# Side-chain changes at a minibinder interface

An isoleucine ends the C-terminal loop of the target, UDP-4-amino-4,6-dideoxy-N-acetyl-beta-L-altrosamine N-acetyltransferase, and rests against two phenylalanines of an 84-residue minibinder. All structures and binding changes described here are computed predictions rather than measurements.

Target sequence: MRANDLERVLAWRNHPEVRRYMYTRHEIRLDEHRQWFERASQDPAKHLLIFAVAGTPTGFVNITQHQQGPIADWGFYLAPEAPRGTGRQLGQSALTFAFGELGLHKLCGQALAFNERSIRFHRRLGFQQEGLLRDQYFDGEQFHSMVCFGLLHHEWPSQSGESI

Starting binder: MKIKAKGATFVKKKKEGEELFVFWVRIEIEDEDEKGKKKKSKRYLYIVFPNRKEGETDEDAKKEFRKALERLIEDLKRELRRRR

The two are predicted to dock like this:
Amino acid sequence: MRANDLERVLAWRNHPEVRRYMYTRHEIRLDEHRQWFERASQDPAKHLLIFAVAGTPTGFVNITQHQQGPIADWGFYLAPEAPRGTGRQLGQSALTFAFGELGLHKLCGQALAFNERSIRFHRRLGFQQEGLLRDQYFDGEQFHSMVCFGLLHHEWPSQSGESI
Amino acid sequence: MKIKAKGATFVKKKKEGEELFVFWVRIEIEDEDEKGKKKKSKRYLYIVFPNRKEGETDEDAKKEFRKALERLIEDLKRELRRRR
Repeated sequence: MRANDLERVLAWRNHPEVRRYMYTRHEIRLDEHRQWFERASQDPAKHLLIFAVAGTPTGFVNITQHQQGPIADWGFYLAPEAPRGTGRQLGQSALTFAFGELGLHKLCGQALAFNERSIRFHRRLGFQQEGLLRDQYFDGEQFHSMVCFGLLHHEWPSQSGESI
Repeated sequence: MKIKAKGATFVKKKKEGEELFVFWVRIEIEDEDEKGKKKKSKRYLYIVFPNRKEGETDEDAKKEFRKALERLIEDLKRELRRRR
């Protein structure tokens, strides 16, 4: 029996390998996650996406538009057991949605400076580093810097679409 | 409660010799709170299919997308019922 997608996403979020790189490192209770989901689902600036491969939910993407102009921030994570190469597919799919369906001019990302996987991931997708926010995050014991990334629509290759 | 699937787009993306098929659909949920006011939310689903193999058609990919969408809608309905 499979859990529904909301419970599955929460289990991914709470997995030690995913949680290690999150700003909130403690386990998130199901009722907290449901409250967040309800608020985010009603926010017209937020786009919540389930990334699925061959019909199997494999990742989660959150795109949040800024109040000024067609600019957004993104956040994402994969199922802990996702096959290698799945992150690239998630990233490419999310960018196709952001620049195609949403018509964004710019997508922004950030990563904790020790999150080497996320930094390489952004660079491989073509994001440019735009800054380093020194000691921007306090984990309760240490301060950590954050690397800021940006990608412009014209830096992402052209695409064609078909309605179904 | 009303759940609507609105628009689906099939996009082919070619990079480094790889074709990426991307489908997405907007799911809108309309319900009423205890005071009868409408409550909306939206969710998007990406379904990514790997490189097209020899003999695989666009119609095969669309068929798999429709199956995945039906599963997702059923899962969403169950989740919303559990919140009562």

Besides holding this tail at Glu162 and Ile164, the starting binder pairs its fourth strand with the target strand at Ile50 and Ala52. Its third strand covers the target helix bearing Gln92, Ser93 and Phe97. Each variant is made from, and compared with, the incumbent, meaning the best design so far.

## Thr9Ile

Thr9Ile weakens predicted binding relative to the starting design. Binder Thr9, in the second strand, only grazes target Glu101 and tail residues Gly161 to Ser163. The variant cannot be placed reliably, so its contacts offer no explanation.

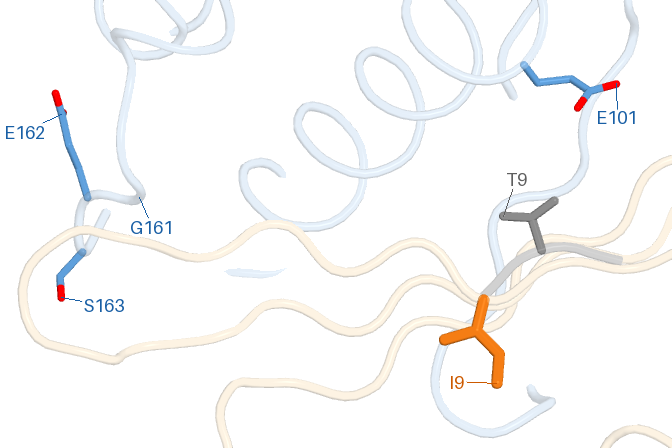
Thr9Ile beside target Glu101 and Gly161 to Ser163, with the old side chain gray, the new one orange and target residues blue. Throughout, dashed lines are the polar contacts of just the one model drawn; the text counts only contacts that most of the models share.

## Glu79Lys

The computed verdict on Glu79Lys is detrimental. From the binder helix, Glu79 hydrogen-bonds to target Asn4, touches Leu6 and forms a salt bridge with Arg34, although target Glu7 is also close. Charge reversal may forfeit that bridge, but the variant's pose is uncertain.

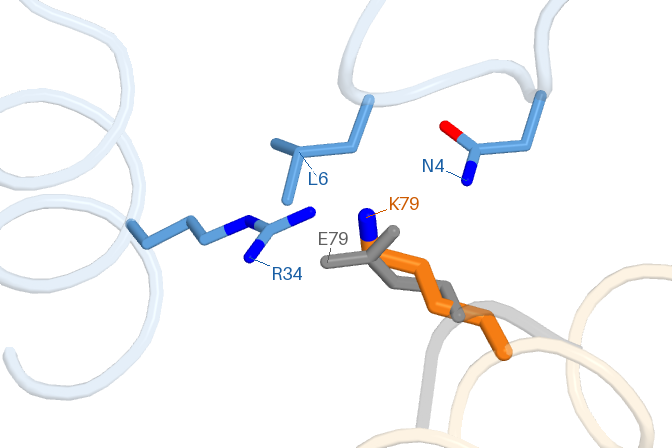
Glu79Lys, superimposed on the earlier design's pose, near target Asn4, Leu6 and Arg34.

## Phe10Tyr

Phe10Tyr is expected to bind less tightly than the incumbent. Binder Phe10, in the second strand, lies against target Glu162 and pairs with its backbone. The added hydroxyl may be hard to accommodate, though no dependable pose supports this inference.

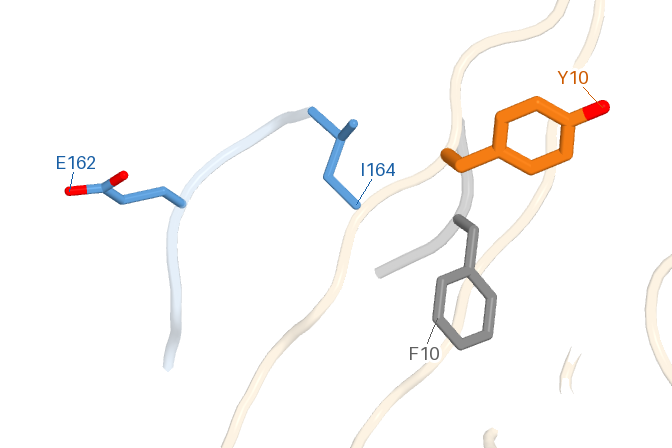
Phe10Tyr with target Glu162 and Ile164.

## Leu20Ser

For Leu20Ser, modelled binding deteriorates. Binder Leu20, in the third strand, leans on target Gln92. Serine is small and polar and presumably covers the helix less well, although the variant's placement is unresolved.

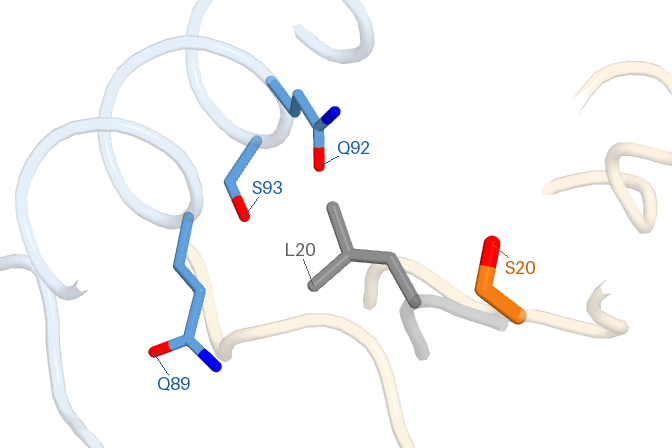
Leu20Ser with target Gln89, Gln92 and Ser93.

## Lys15Asp/Val22Ile

Lys15Asp/Val22Ile shows improved predicted binding and becomes the incumbent. In the binder's second strand, Lys15 hardly reaches target Gln92, whereas Asp15 hydrogen-bonds to it and forms a salt bridge with Arg88. Binder Glu16 also meets that arginine, while binder Glu18 loses its bridge to it. In the third strand, Ile22 touches target Ser93 as valine does. Charge complementarity is a plausible cause, but the mutations are not separated here.

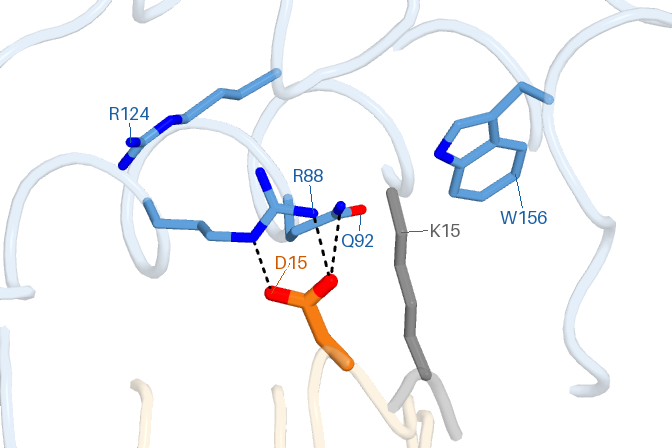
Lys15Asp with target Arg88, Gln92, Arg124 and Trp156.

## Lys12Tyr/Asp75Gln

As far as predicted binding goes, Lys12Tyr/Asp75Gln is strongly detrimental. Binder Lys12 only brushes target Gln159 and Ser160, while Asp75, on the binder helix, forms a salt bridge with target Arg2. Neutral glutamine cannot keep that charge pair, but without a reliable pose neither mutation can be singled out.

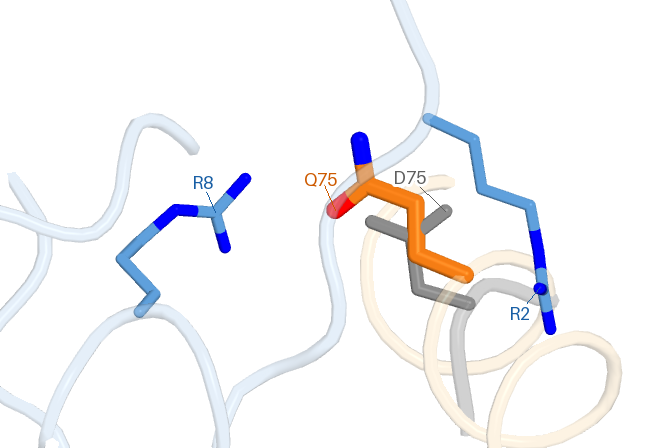
Asp75Gln with target Arg2 and Arg8.

## Leu72Tyr

Leu72Tyr improves computed binding relative to the incumbent and is carried forward. On the binder helix, Leu72 touches target Pro57; tyrosine instead lies against target Asp5 and hydrogen-bonds to it. Its longer reach and hydroxyl probably suit this acidic partner.

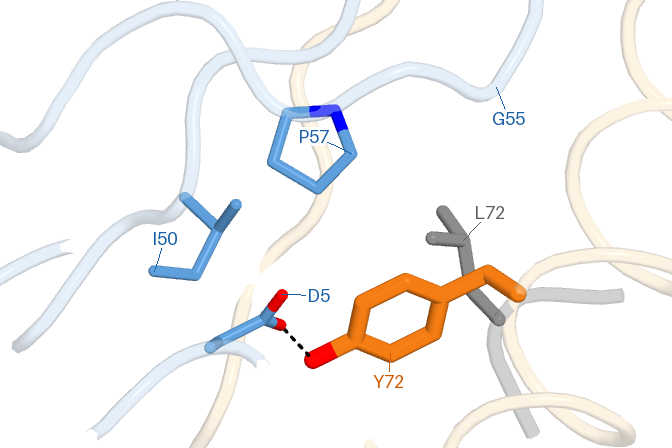
Leu72Tyr with target Asp5, Ile50, Gly55 and Pro57.

## Ile22Val/Phe49Ser

The predicted verdict on Ile22Val/Phe49Ser is detrimental. Binder Ile22 now spans target Ser93 and Thr96, but valine reaches only Ser93. In the binder's fourth strand, Ser49 loses the faint contact of Phe49 with target Ala52. Both mutations remove nonpolar surface, and either could be responsible.

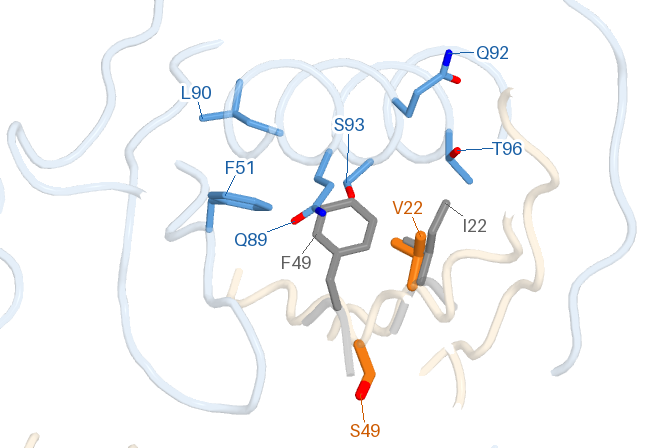
Ile22Val/Phe49Ser with target Phe51, Gln89, Ser93 and Thr96.

## Lys62Arg/Phe65His

Lys62Arg/Phe65His is expected to bind less tightly than the incumbent. Lys62 and Phe65, on the binder helix, both touch target Ile164. Arginine preserves the salt bridge to target Glu162, but neither replacement holds the isoleucine, suggesting that charge pairing alone cannot substitute for nonpolar packing.

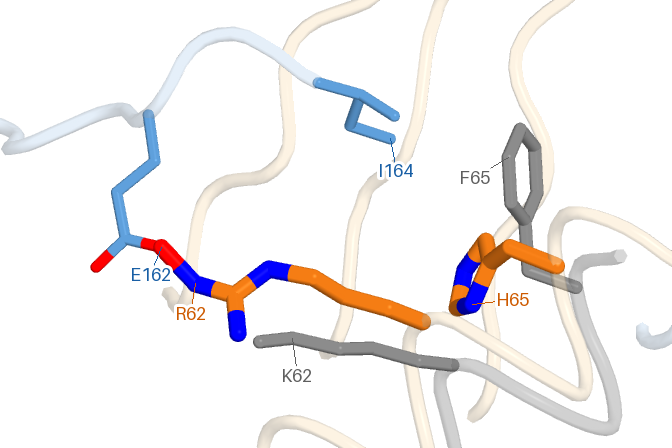
Lys62Arg/Phe65His with target Glu162 and Ile164.

## Thr9His/Phe23Trp

For Thr9His/Phe23Trp, modelled binding deteriorates. Binder position 9 trades packing against target Gly161 for a hydrogen bond to Ser163. In the third strand, Trp23 retains the contact of Phe23 with target Ile164, but binder Phe10 loses its own. The larger ring may crowd the tail, though histidine could also contribute.

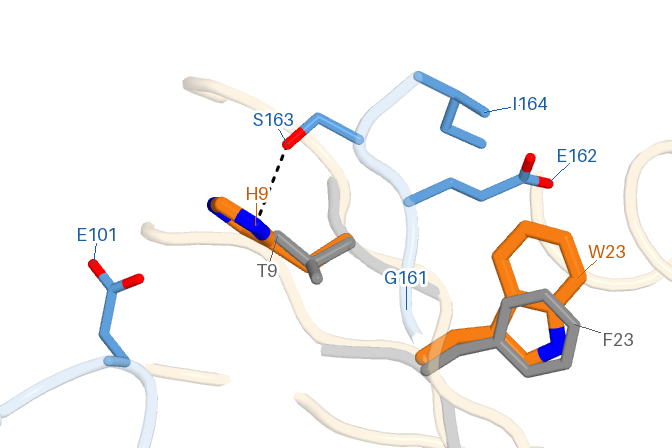
Thr9His/Phe23Trp with target Glu101 and Gly161 to Ile164.

## Lys42Phe

Lys42Phe shows reduced predicted binding. Lys42, in the binder's fourth strand, skims target Ser41 and Gln42. Phenylalanine gains a backbone hydrogen bond with that serine, while binder Lys13 loses contact with target Gln92. These changes do not clearly explain the decline.

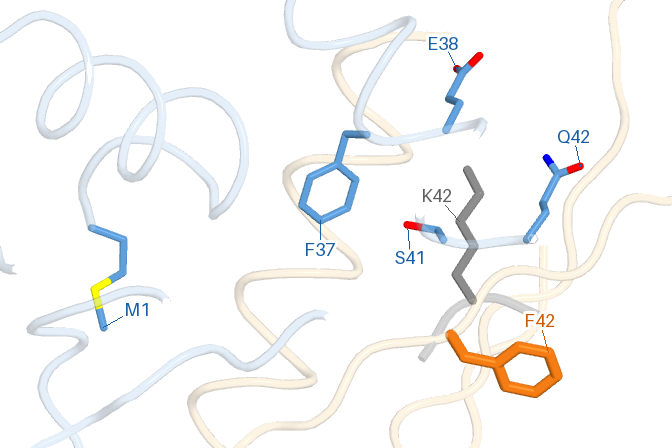
Lys42Phe with target Phe37, Ser41 and Gln42.

## Thr9Lys/Glu79Arg

As far as computed binding goes, Thr9Lys/Glu79Arg is roughly neutral, and the incumbent stays. Binder Lys9 gains a salt bridge with target Glu101, which loses its hydrogen bond to binder Trp24. Binder Arg79 still touches target Asn4 and adds a bridge to Asp5, but approaches positively charged target Arg8. Gains and costs may cancel.

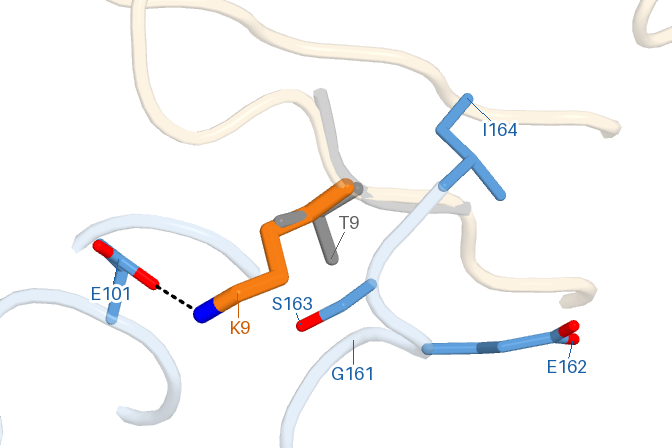
Thr9Lys with target Glu101 and Gly161 to Ile164.

## Phe10Val

Phe10Val weakens predicted binding relative to the incumbent. Valine keeps the backbone hydrogen bond to target Glu162 and the contact with Ile164, and adds packing against Glu162. The contacts therefore leave the loss unexplained; phenylalanine may simply fit the space better.

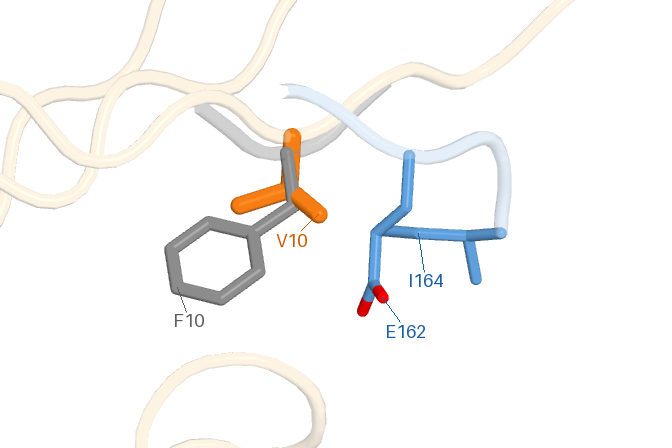
Phe10Val with target Glu162 and Ile164.

## Lys12His/Trp24Arg

The computed verdict on Lys12His/Trp24Arg is detrimental. Trp24, in the binder's third strand, covers target Thr96, Phe97 and Glu101 and hydrogen-bonds to the glutamate. Arginine scarcely reaches Glu101 despite its complementary charge. Binder position 12 stays marginal beside target Gln159, so losing the indole ring is the likelier, though unisolated, cause.

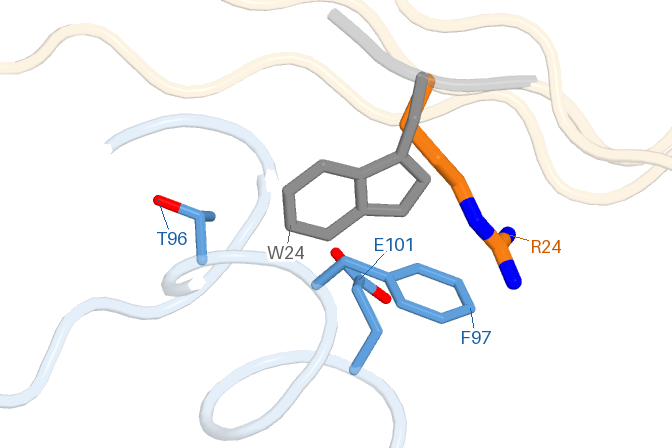
Trp24Arg with target Thr96, Phe97 and Glu101.

## Ile22Lys/Trp24Lys

Ile22Lys/Trp24Lys is expected to bind far less tightly than the incumbent. The original side chains together cover target Ser93, Thr96, Phe97 and Glu101. No trustworthy pose emerges for the variant; flexible, charged lysines are probably costly to bury against this helix.

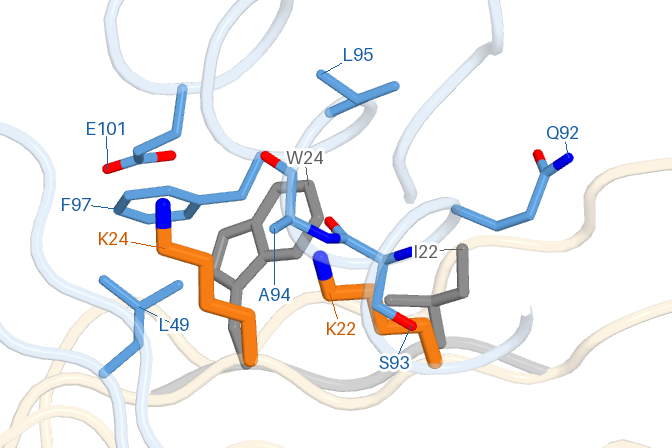
Ile22Lys/Trp24Lys, superimposed on the earlier design's pose, near target Leu49, Ser93, Phe97 and Glu101.

## Tyr46Leu

For Tyr46Leu, modelled binding improves greatly, and the variant becomes the incumbent. Binder Tyr46, in the fourth strand, touches target Leu49 and Phe97 in the starting design but by this stage only grazes Ile50 and Ala52. Leucine nestles among target Leu49, Phe51, Ser93 and Ala94 and makes backbone hydrogen bonds with Ile50 and Ala52. Binder Ile47 and Val48 also gain packing. The smaller, nonpolar side chain probably fits between the target's strand and helix, letting the strands pair closely.

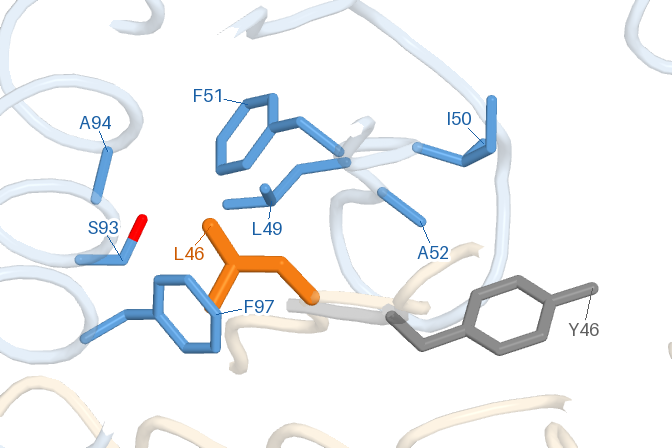
Tyr46Leu with target Leu49 to Ala52, Ser93, Ala94 and Phe97.

## Lys42Phe/Ile47Ser

Lys42Phe/Ile47Ser shows essentially unchanged predicted binding and is not retained. Binder Phe42 keeps the backbone pairing that Lys42 now makes with target Ser41, but loses hydrogen bonds to the backbone of target Asp43 and Lys46. Binder Ser47 loosens the contact with target Ala52. Why these losses are tolerated is unclear.

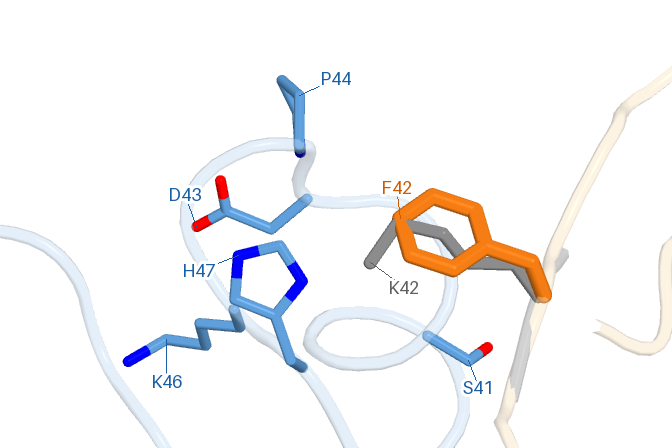
Lys42Phe with target Ser41, Asp43, Pro44, Lys46 and His47.

## What the predictions favor

The best design carries Lys15Asp/Val22Ile/Tyr46Leu/Leu72Tyr. It has a confidently modelled interface and far better predicted binding than the start.

Final binder: MKIKAKGATFVKKKDEGEELFIFWVRIEIEDEDEKGKKKKSKRYLLIVFPNRKEGETDEDAKKEFRKALERYIEDLKRELRRRR

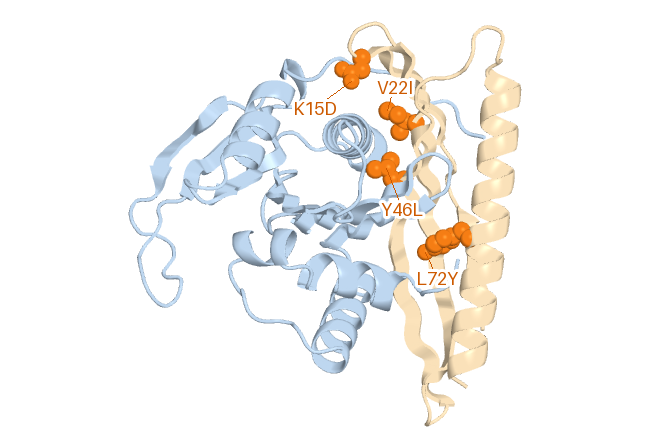
The final complex, with the target pale blue, the binder pale orange and side chains that differ from the start as orange spheres.

The predictions favor a binder strand paired along target Leu48 to Ala54, with leucine rather than tyrosine at binder position 46. Against the target helix, they favor nonpolar bulk from binder Leu20, Ile22 and Trp24. Target Ile164 is best surrounded by binder Phe10, Phe23, Phe65 and Lys62, the last also pairing with target Glu162. Among polar contacts, they favor binder Tyr72 beside target Asp5 and, apparently, an acid at binder position 15 facing target Arg88. Support for positions 15, 22, 23, 24, 62 and 65 comes only from paired mutations.

The predictions argue against serine at binder position 20, positive charges at 22 and 24, tyrosine or valine at 10, and changes that loosen packing around the target's terminal isoleucine. An added hydrogen bond or salt bridge does not by itself ensure better predicted binding.